The site on this YdhG-like domain-containing protein from Pseudonocardia poses a problem of mixed chemistry. A helical face crowded with carboxylates lies beside a loop offering prolines, backbone polar groups and an arginine, so an antibody Fv must cover small nonpolar patches among groups that are costly to strip of water. Nothing here is measured: every structure and outcome is a computed prediction.

Target sequence: MPATASVDEQLHALLSPEPPAVAELVHRLRAVVRDAHPDLGERVNSGWHGLAFHHPRGGYVVALFPRDGGVNVGFEHGGDLPDPHGRLLGRGRTRDVRVEVGAGPDEEEVVVDYLDLAVDAALDRADHKAAARRR

Starting Fv: VH: QVQLVQSGAEVKKPGSSVKVSCKASGGTSRYQLFSWVRQAPGQGLEYLGYILLNSGRPRYNQKFKGRVTITADKSTSTAYMELSSLRSEDTAVYYCARWDYPSKGGEEIEYWGQGTMVTVSS VL: DVVMTQSPLSLPVTLGQPASISCRSSQSLLQDNGNIYLYWFQQRPGQSPRRLIYKVSNRDSGVPDRFSGSGSGTDFTLKISRVEAEDVGVYYCMQFSFFPSTFGQGTKLEIK

Predicted structure:
């Protein structure tokens, strides 16, 4: 029985046109997301050119986009989040945290703070949606 | 109106530990950040670290990593700071501060506790 | 760590006269969202710090309009247009653009 391509295989293919340092940064940030929130499911999306993370109840939360020699950490509902570090870029519903090649552990801790906020917000939206349906 | 009330003054011997509490009353902001700051007698202000109440995940000034532990109890709206292996230079007033972030815009609101004097002497 | 340097460290002022305090950061405090997380605090004798100015130039609630903040990049200024007796205390700039947050050394304002 042929196996479906793993997320690792799909991610390798996605990152093949990227500079090696950018690919390494994506893998570092992937590990950061998985360590902080191991319950998020991963999906490679070639149409968006990114690695997306979904919560089982909260849906699509965040994605890693290799862009312009670095990585944009894109939050689907980032417009609803507080911005304690001043790192949310964009307008409307989505926001990005831009992470450059060479980023150190302090940058990873910033990303984790936004991940925590985004997951919390996603679960809150799911809870409100569930409560509304019972009414 | 949020009020931050800290635990009382403490006198400690070198090598021991101290745990300072900071209880918040009032306020319904969804996103809250507790910071810890200290001030040695006659000196300026020094940042120790913070905790996001929502996640319970702390972040420490590297100068104090290994000696400082910041925790929170979400059910009682209380943050804690514990400093171990105390030295005489740790003698200071320890302040908590809380930054409340409203959802969907607005500016953060900042509150300070009254301070807790910790004296380390042999 | 971002170093915050205040001047002067001691500021004797005649009542009713203006006062100006400078704060310089060792690197730009401008963040990606366009904000600068530069704050001014007042600490009266025996009291906790009180925020006066947030994000360079915004007065906090209840702060008299004789206080104003300005600056950009690495250079910031707190001004008091007419010093009053209640303004005695130590003034700190603080940055939260980078971790750890760091404070200036403080400027002690006294009435001469």
């Amino acid at each position: 029985m042929p196996a479906t391509a793993s997320v690792d295989e799909q991610l390798h293919a996605l990152l093949s046109p990227e500079p090696p340092a950018v690919a390494e940064l994506v893998h570092r940030l992937r590990a950061v997301v998985r360590d902080a929130h191991p319950d998020l499911g991963e999906r490679v999306n070639s149409g968006w050119h990114g690695l997306a993370f979904h919560h089982p109840r909260g849906g699509y939360v965040v994605a890693l986009f290799p862009r312009d020699g670095g990585v944009n950490v894109g939050f689907e509902h980032g417009g609803d989040l507080p911005d304690p570090h001043g790192r949310l870029l964009g307008r409307g519903r989505t926001r990005d945290v831009r992470v450059e090649v060479g980023a150190g552990p302090d940058e990873e801790e910033v990303v984790v703070d936004y991940l925590d906020l985004a997951v919390d917000a996603a679960l809150d939206r799911a809870d409100h949606k569930a409560a509304a349906r019972r009414r | 109106q949020v009020q931050l009330v800290q635990s009382g003054a403490e006198v400690k011997k070198p090598g021991s530990s101290v745990k300072v509490s900071c209880k918040a009353s009032g306020g319904t902001s969804r996103y809250q950040l507790f910071s810890w700051v200290r001030q040695a007698p006659g000196q300026g202000l020094e940042y120790l670290g913070y905790i996001l109440l929502n996640s319970g995940r702390p972040r420490y000034n590297q100068k104090f990593k290994g000696r400082v532990t910041i925790t929170a109890d979400k059910s009682t709206s209380t943050a804690y700071m514990e400093l171990s292996s105390l030295r005489s230079e740790d003698t200071a007033v320890y302040y908590c501060a809380r930054w409340d972030y409203p959802s969907k815009g607005g500016e953060e609101i900042e509150y300070w506790g009254q301070g807790t004097m910790v004296t380390v002497s042999s | 760590d971002v170093v915050m340097t205040q001047s002067p460290l001691s500021l004797p002022v005649t009542l009713g006269q203006p006062a100006s305090i400078s704060c310089r950061s060792s690197q730009s405090l401008l963040q990606d969202n366009g904000n600068i997380y530069l704050y001014w605090f007042q600490q009266r004798p025996g009291q906790s710090p009180r925020r006066l100015i947030y994000k360079v130039s915004n007065r906090d609630s209840g702060v008299p309009d004789r206080f104003s903040g300005s600056g950009s990049g690495t250079d910031f200024t707190l001004k008091i247009s007419r010093v009053e007796a209640e303004d005695v205390g130590v003034y700190y700039c603080m940055q939260f653009s980078f971790f750890p947050s760091t404070f200036g050394q403080g400027t002690k304002l006294e009435i001469k």

HC and LC mark the antibody's heavy and light chains, each numbered sequentially; residues without a chain label belong to the target. Initially, CDR-H2 lies along the acidic helix, CDR-H3 meets P82 and P84, and CDR-L1 follows the loop around G86. Each variant is compared with the baseline, the best design so far.

With HC K104E and LC Y37K, predicted affinity is about the same. The CDR-H3 glutamate gives up a salt bridge to D80, while the CDR-L1 lysine trades ring contact with H85 and G86 for hydrogen bonds to the backbone of D83 and P84. The effects may be small or may cancel, and neither change is kept.

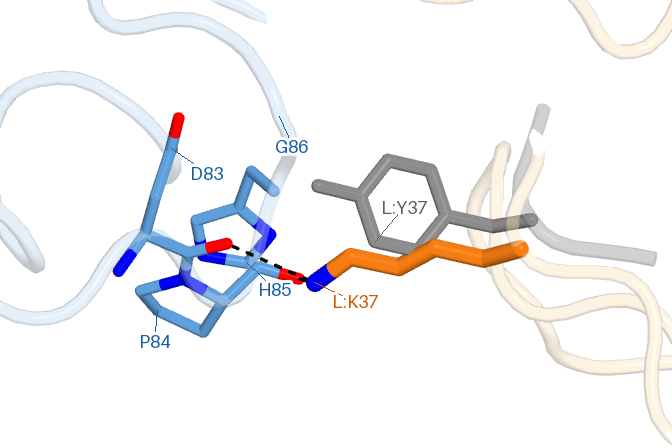
LC Y37K is shown with the old side chain in gray, the new one in orange and target residues D83, P84, H85 and G86 in blue. Only one of the repeated predictions is pictured each time, with dashes for its possible hydrogen bonds; only those that persist from model to model count as bonds in the text.

HC I109T gives higher predicted affinity and enters the baseline. Neither isoleucine nor the smaller, more polar threonine makes lasting contact with the target from this CDR-H3 position, so the contacts do not explain the gain.

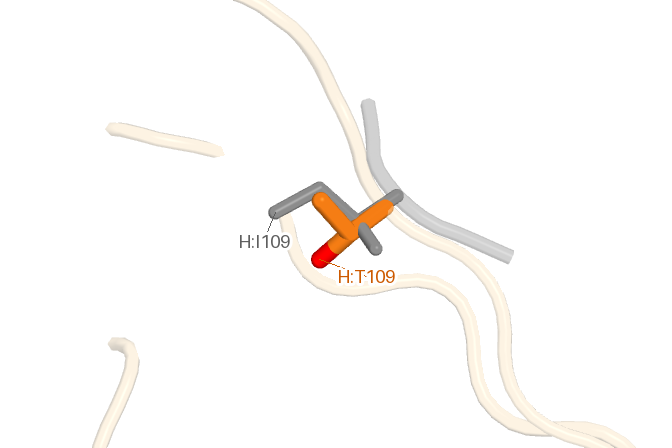
HC I109T has no target residue near enough to draw.

HC P102G leaves predicted affinity essentially unchanged, and the proline stays. Both residues only graze P82, which suggests that the interface depends little on a rigid ring at this point in CDR-H3.

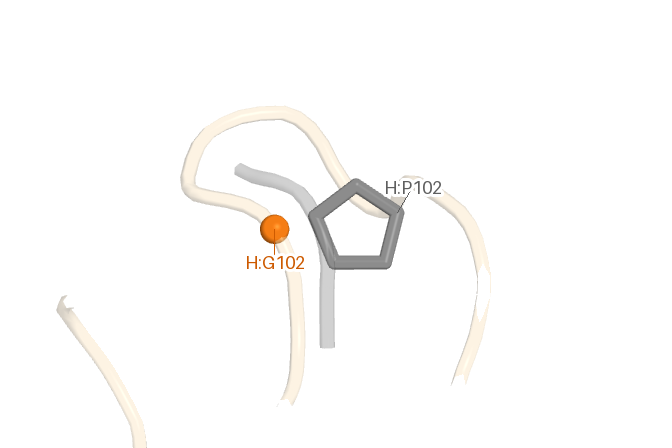
HC P102G appears with no target residue in drawing range.

When HC Y31I is paired with LC D32G, predicted affinity is far lower. Isoleucine in CDR-H1 still rests against P82 and L117. Glycine in CDR-L1, however, loses the aspartate's salt bridge to R87, and the backbone hydrogen bonds from LC positions 32 and 33 to G86 disappear. A looser hold on the target loop is a plausible cause, though neither change is tested alone.

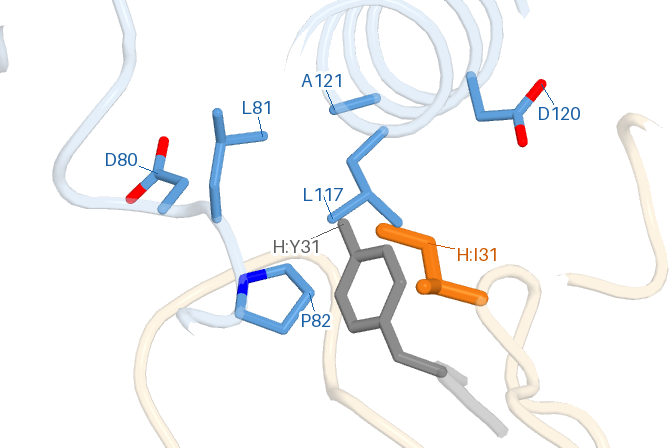
HC Y31I is shown among target residues including P82 and L117.

Combining HC Y101F with LC N35S makes predicted affinity higher, and both are carried forward. Phenylalanine covers P82 and P84 as tyrosine does, an aromatic face being a natural partner for proline rings. LC position 35 has no stable target contact either way, but nearby LC Y37 now reaches P84. Either change could be responsible.

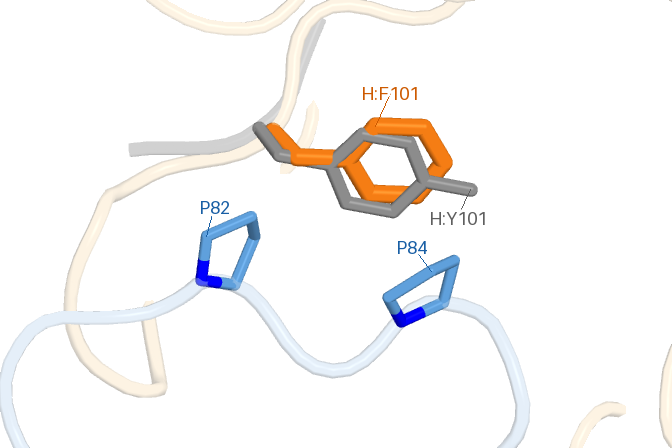
HC Y101F sits beside target P82 and P84.

For HC F101P, predicted affinity is lower. Proline keeps the contact with P82 but loses P84. Although HC W99 now meets P84, that apparently cannot replace a single aromatic ring spanning both prolines.

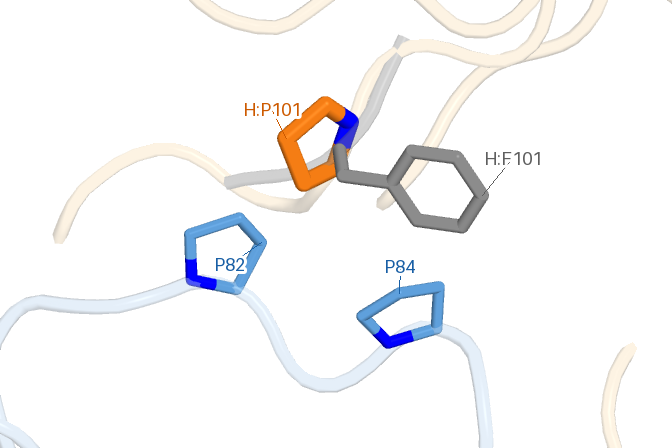
HC F101P is drawn with target P82 and P84.

The variant carrying HC Y31R and HC Y50H has much lower predicted affinity. Arginine still lies against P82 and L117, but brings a charge to a nonpolar patch. In CDR-H2, the shorter histidine loses the tyrosine's hydrogen bonds and packing with H85 and D113. HC F101 also leaves P82, so the cost may be spread over several positions.

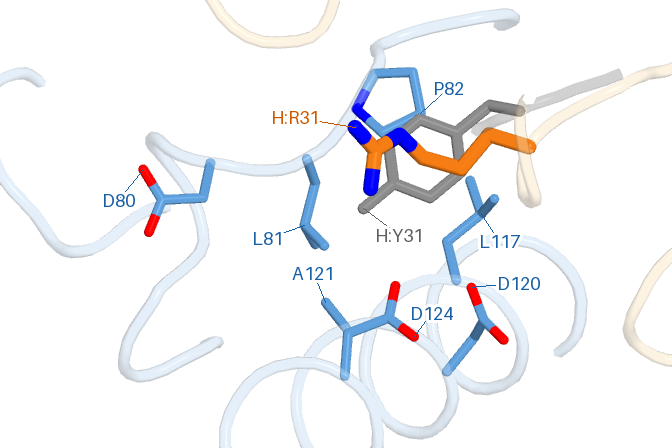
HC Y31R appears with target residues including P82, L117 and D120.

HC N54R together with HC F101Y leaves predicted affinity about level, and the baseline stands. Arginine replaces a hydrogen bond to D120 with a salt bridge, while tyrosine covers the same prolines as phenylalanine. The ion pair may barely repay its desolvation, or the restored hydroxyl may offset a benefit.

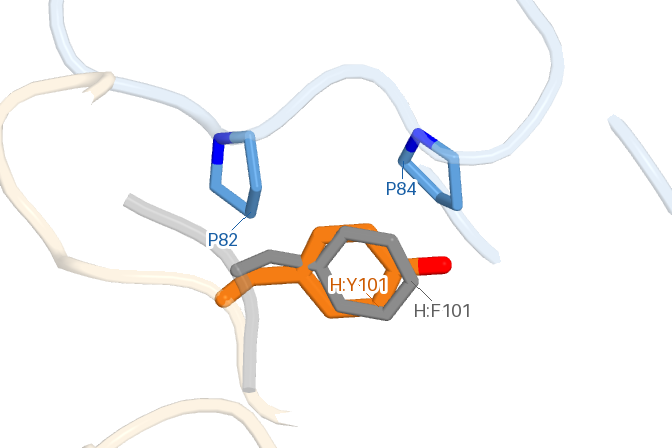
HC F101Y is shown next to target P82 and P84.

With HC N54D and HC S103L, predicted affinity is far lower. Aspartate puts a negative charge beside D120, where asparagine offers a hydrogen bond. Leucine in CDR-H3, like serine, only skims the region of D80 and P82, so repulsion between carboxylates seems the likelier cause.

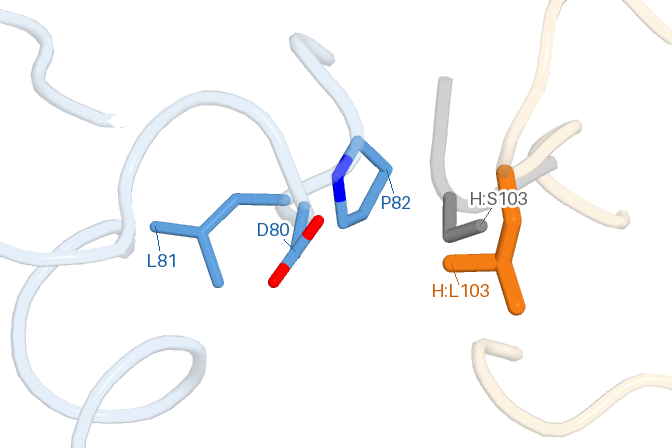
HC S103L lies near target D80, L81 and P82.

HC P102W plus LC Q31Y yields lower predicted affinity. Tryptophan, despite its bulk, still only brushes P82. The CDR-L1 tyrosine exchanges glutamine's hydrogen bond to the H85 backbone for bonds to R87 and E107, while neighbouring LC D32 loses its R87 salt bridge and its backbone bond to G86. The new contacts appear to displace more useful ones.

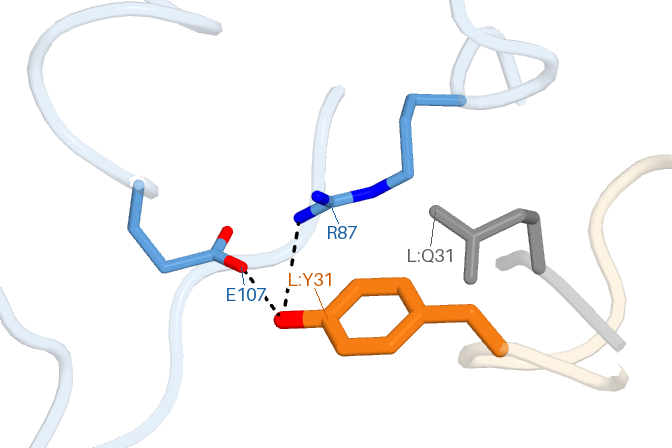
LC Q31Y is shown with target R87 and E107, the old binder overlaid on the new pose.

With HC L52W and LC F98H, predicted affinity is higher, and the pair joins the baseline. Where leucine in CDR-H2 touches only D113, tryptophan also reaches P84 and L117 and hydrogen-bonds to D113. An indole suits this junction of loop and helix, offering a broad nonpolar face and an NH donor. It probably drives the gain, since neither residue at LC position 98 in CDR-L3 engages the target, but the changes are not separated.

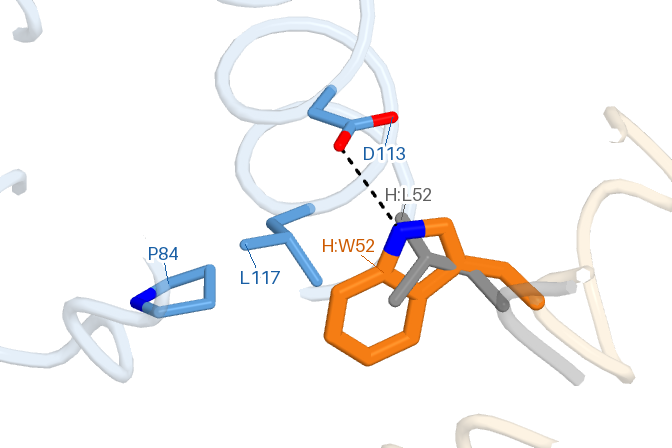
HC L52W is drawn among target P84, D113 and L117.

Pairing HC R57M with HC S103Y sends predicted affinity far lower. Methionine touches D116 but cannot reproduce arginine's salt bridge, and the V112 contact goes. Along CDR-H2, HC N54 and HC S55 also lose their hydrogen bonds to D120 and D116. Tyrosine's closer contact with D80 apparently does not make up for these losses.

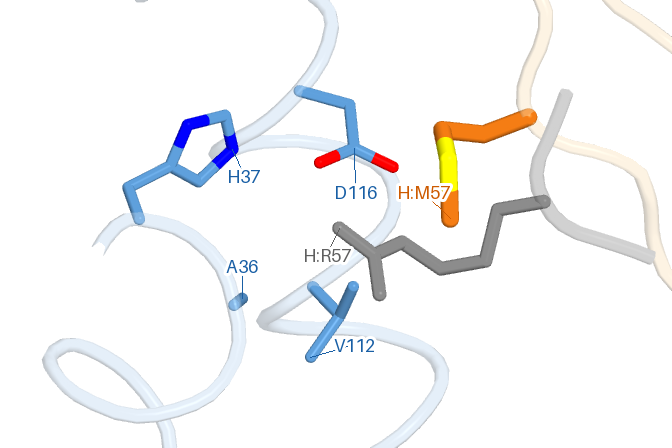
HC R57M appears with target A36, H37, V112 and D116.

For HC R57Q with HC K104Y, predicted affinity is lower. Glutamine preserves the V112 contact but not the D116 salt bridge, and HC S55 again loses its bond to D116. HC position 104 merely swaps a glancing contact with D80 for one with D124, which points to the missing charge at HC position 57 as a likely cost.

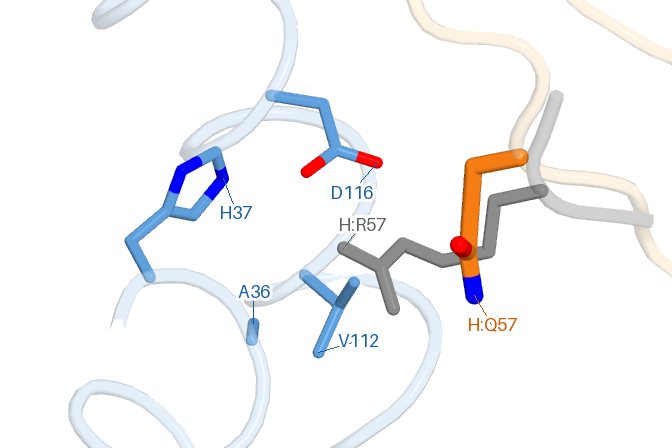
HC R57Q is shown beside target A36, H37, V112 and D116.

HC R57H and LC Y37D together give much lower predicted affinity. Histidine touches A36 and V112 and hydrogen-bonds to D116, but forms no salt bridge. The short LC aspartate forfeits tyrosine's contacts from P84 to G86 and its bonds to the backbone of D83 and G86. Losses on both helix and loop probably contribute.

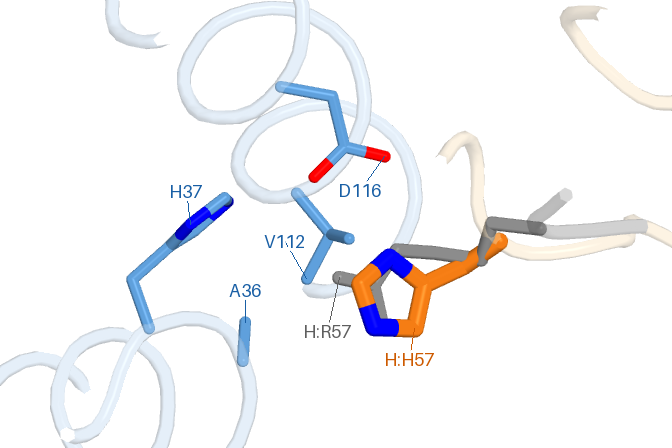
HC R57H is drawn with target A36, H37, V112 and D116.

After HC G105K, predicted affinity is much the same, and glycine is retained. Neither residue holds a target contact from this part of CDR-H3, suggesting that positive charge without a partner adds little, even against an acidic site.

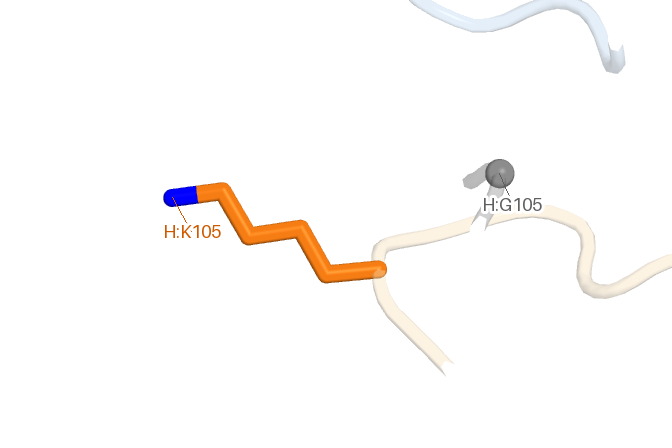
HC G105K is shown with the old binder overlaid on the new pose and no target residue close enough to draw.

With HC W52H and LC N33H, predicted affinity is far lower. The HC histidine meets D116 and D120 instead of bridging P84, D113 and L117. The LC histidine keeps a hydrogen bond to D83 and reaches L88 and R95, but loses the backbone bond to G86. The binder also shifts on the target, so the loss is hard to assign to either change.

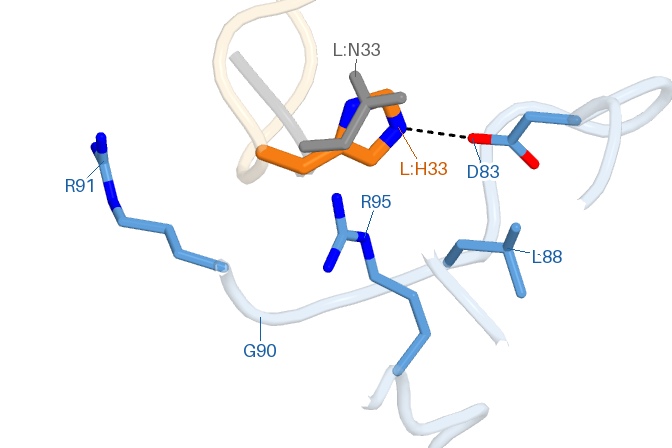
LC N33H appears with target residues including D83, L88 and R95, the old binder overlaid on the new pose.

The best design overall carries HC L52W, HC Y101F, HC I109T, LC N35S and LC F98H. Its predicted affinity is far higher than that of the starting Fv, and its interface is modelled with confidence.

Final sequence: VH: QVQLVQSGAEVKKPGSSVKVSCKASGGTSRYQLFSWVRQAPGQGLEYLGYIWLNSGRPRYNQKFKGRVTITADKSTSTAYMELSSLRSEDTAVYYCARWDFPSKGGEETEYWGQGTMVTVSS VL: DVVMTQSPLSLPVTLGQPASISCRSSQSLLQDNGSIYLYWFQQRPGQSPRRLIYKVSNRDSGVPDRFSGSGSGTDFTLKISRVEAEDVGVYYCMQFSHFPSTFGQGTKLEIK

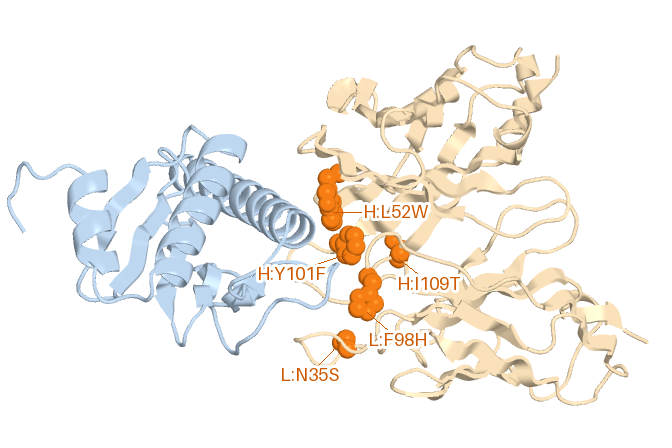
The whole complex shows the target in pale blue, the binder in pale orange and the side chains that differ from the start as orange spheres.

Along the acidic helix, the predictions favor well-placed cations and hydrogen-bond donors: HC R57 and HC S55 at D116, HC R59 at E109, HC R30 at D124, HC Y50 at D113 and HC N54 at D120. Over P82, P84 and L117 they favor the aromatic faces of HC Y31, HC W52 and HC F101, with tyrosine a plausible alternative to that phenylalanine. On the loop they favor LC Q31, LC D32, LC N33 and LC Y37, which bond to the target backbone, with LC D32 also pairing with R87.

The predictions argue against a carboxylate facing D120, an uncharged replacement for HC R57, smaller residues over the prolines, and CDR-L1 changes that break the backbone pairing at G86. Most of these cautions rest on paired changes, so they apply more firmly to each patch than to any single residue.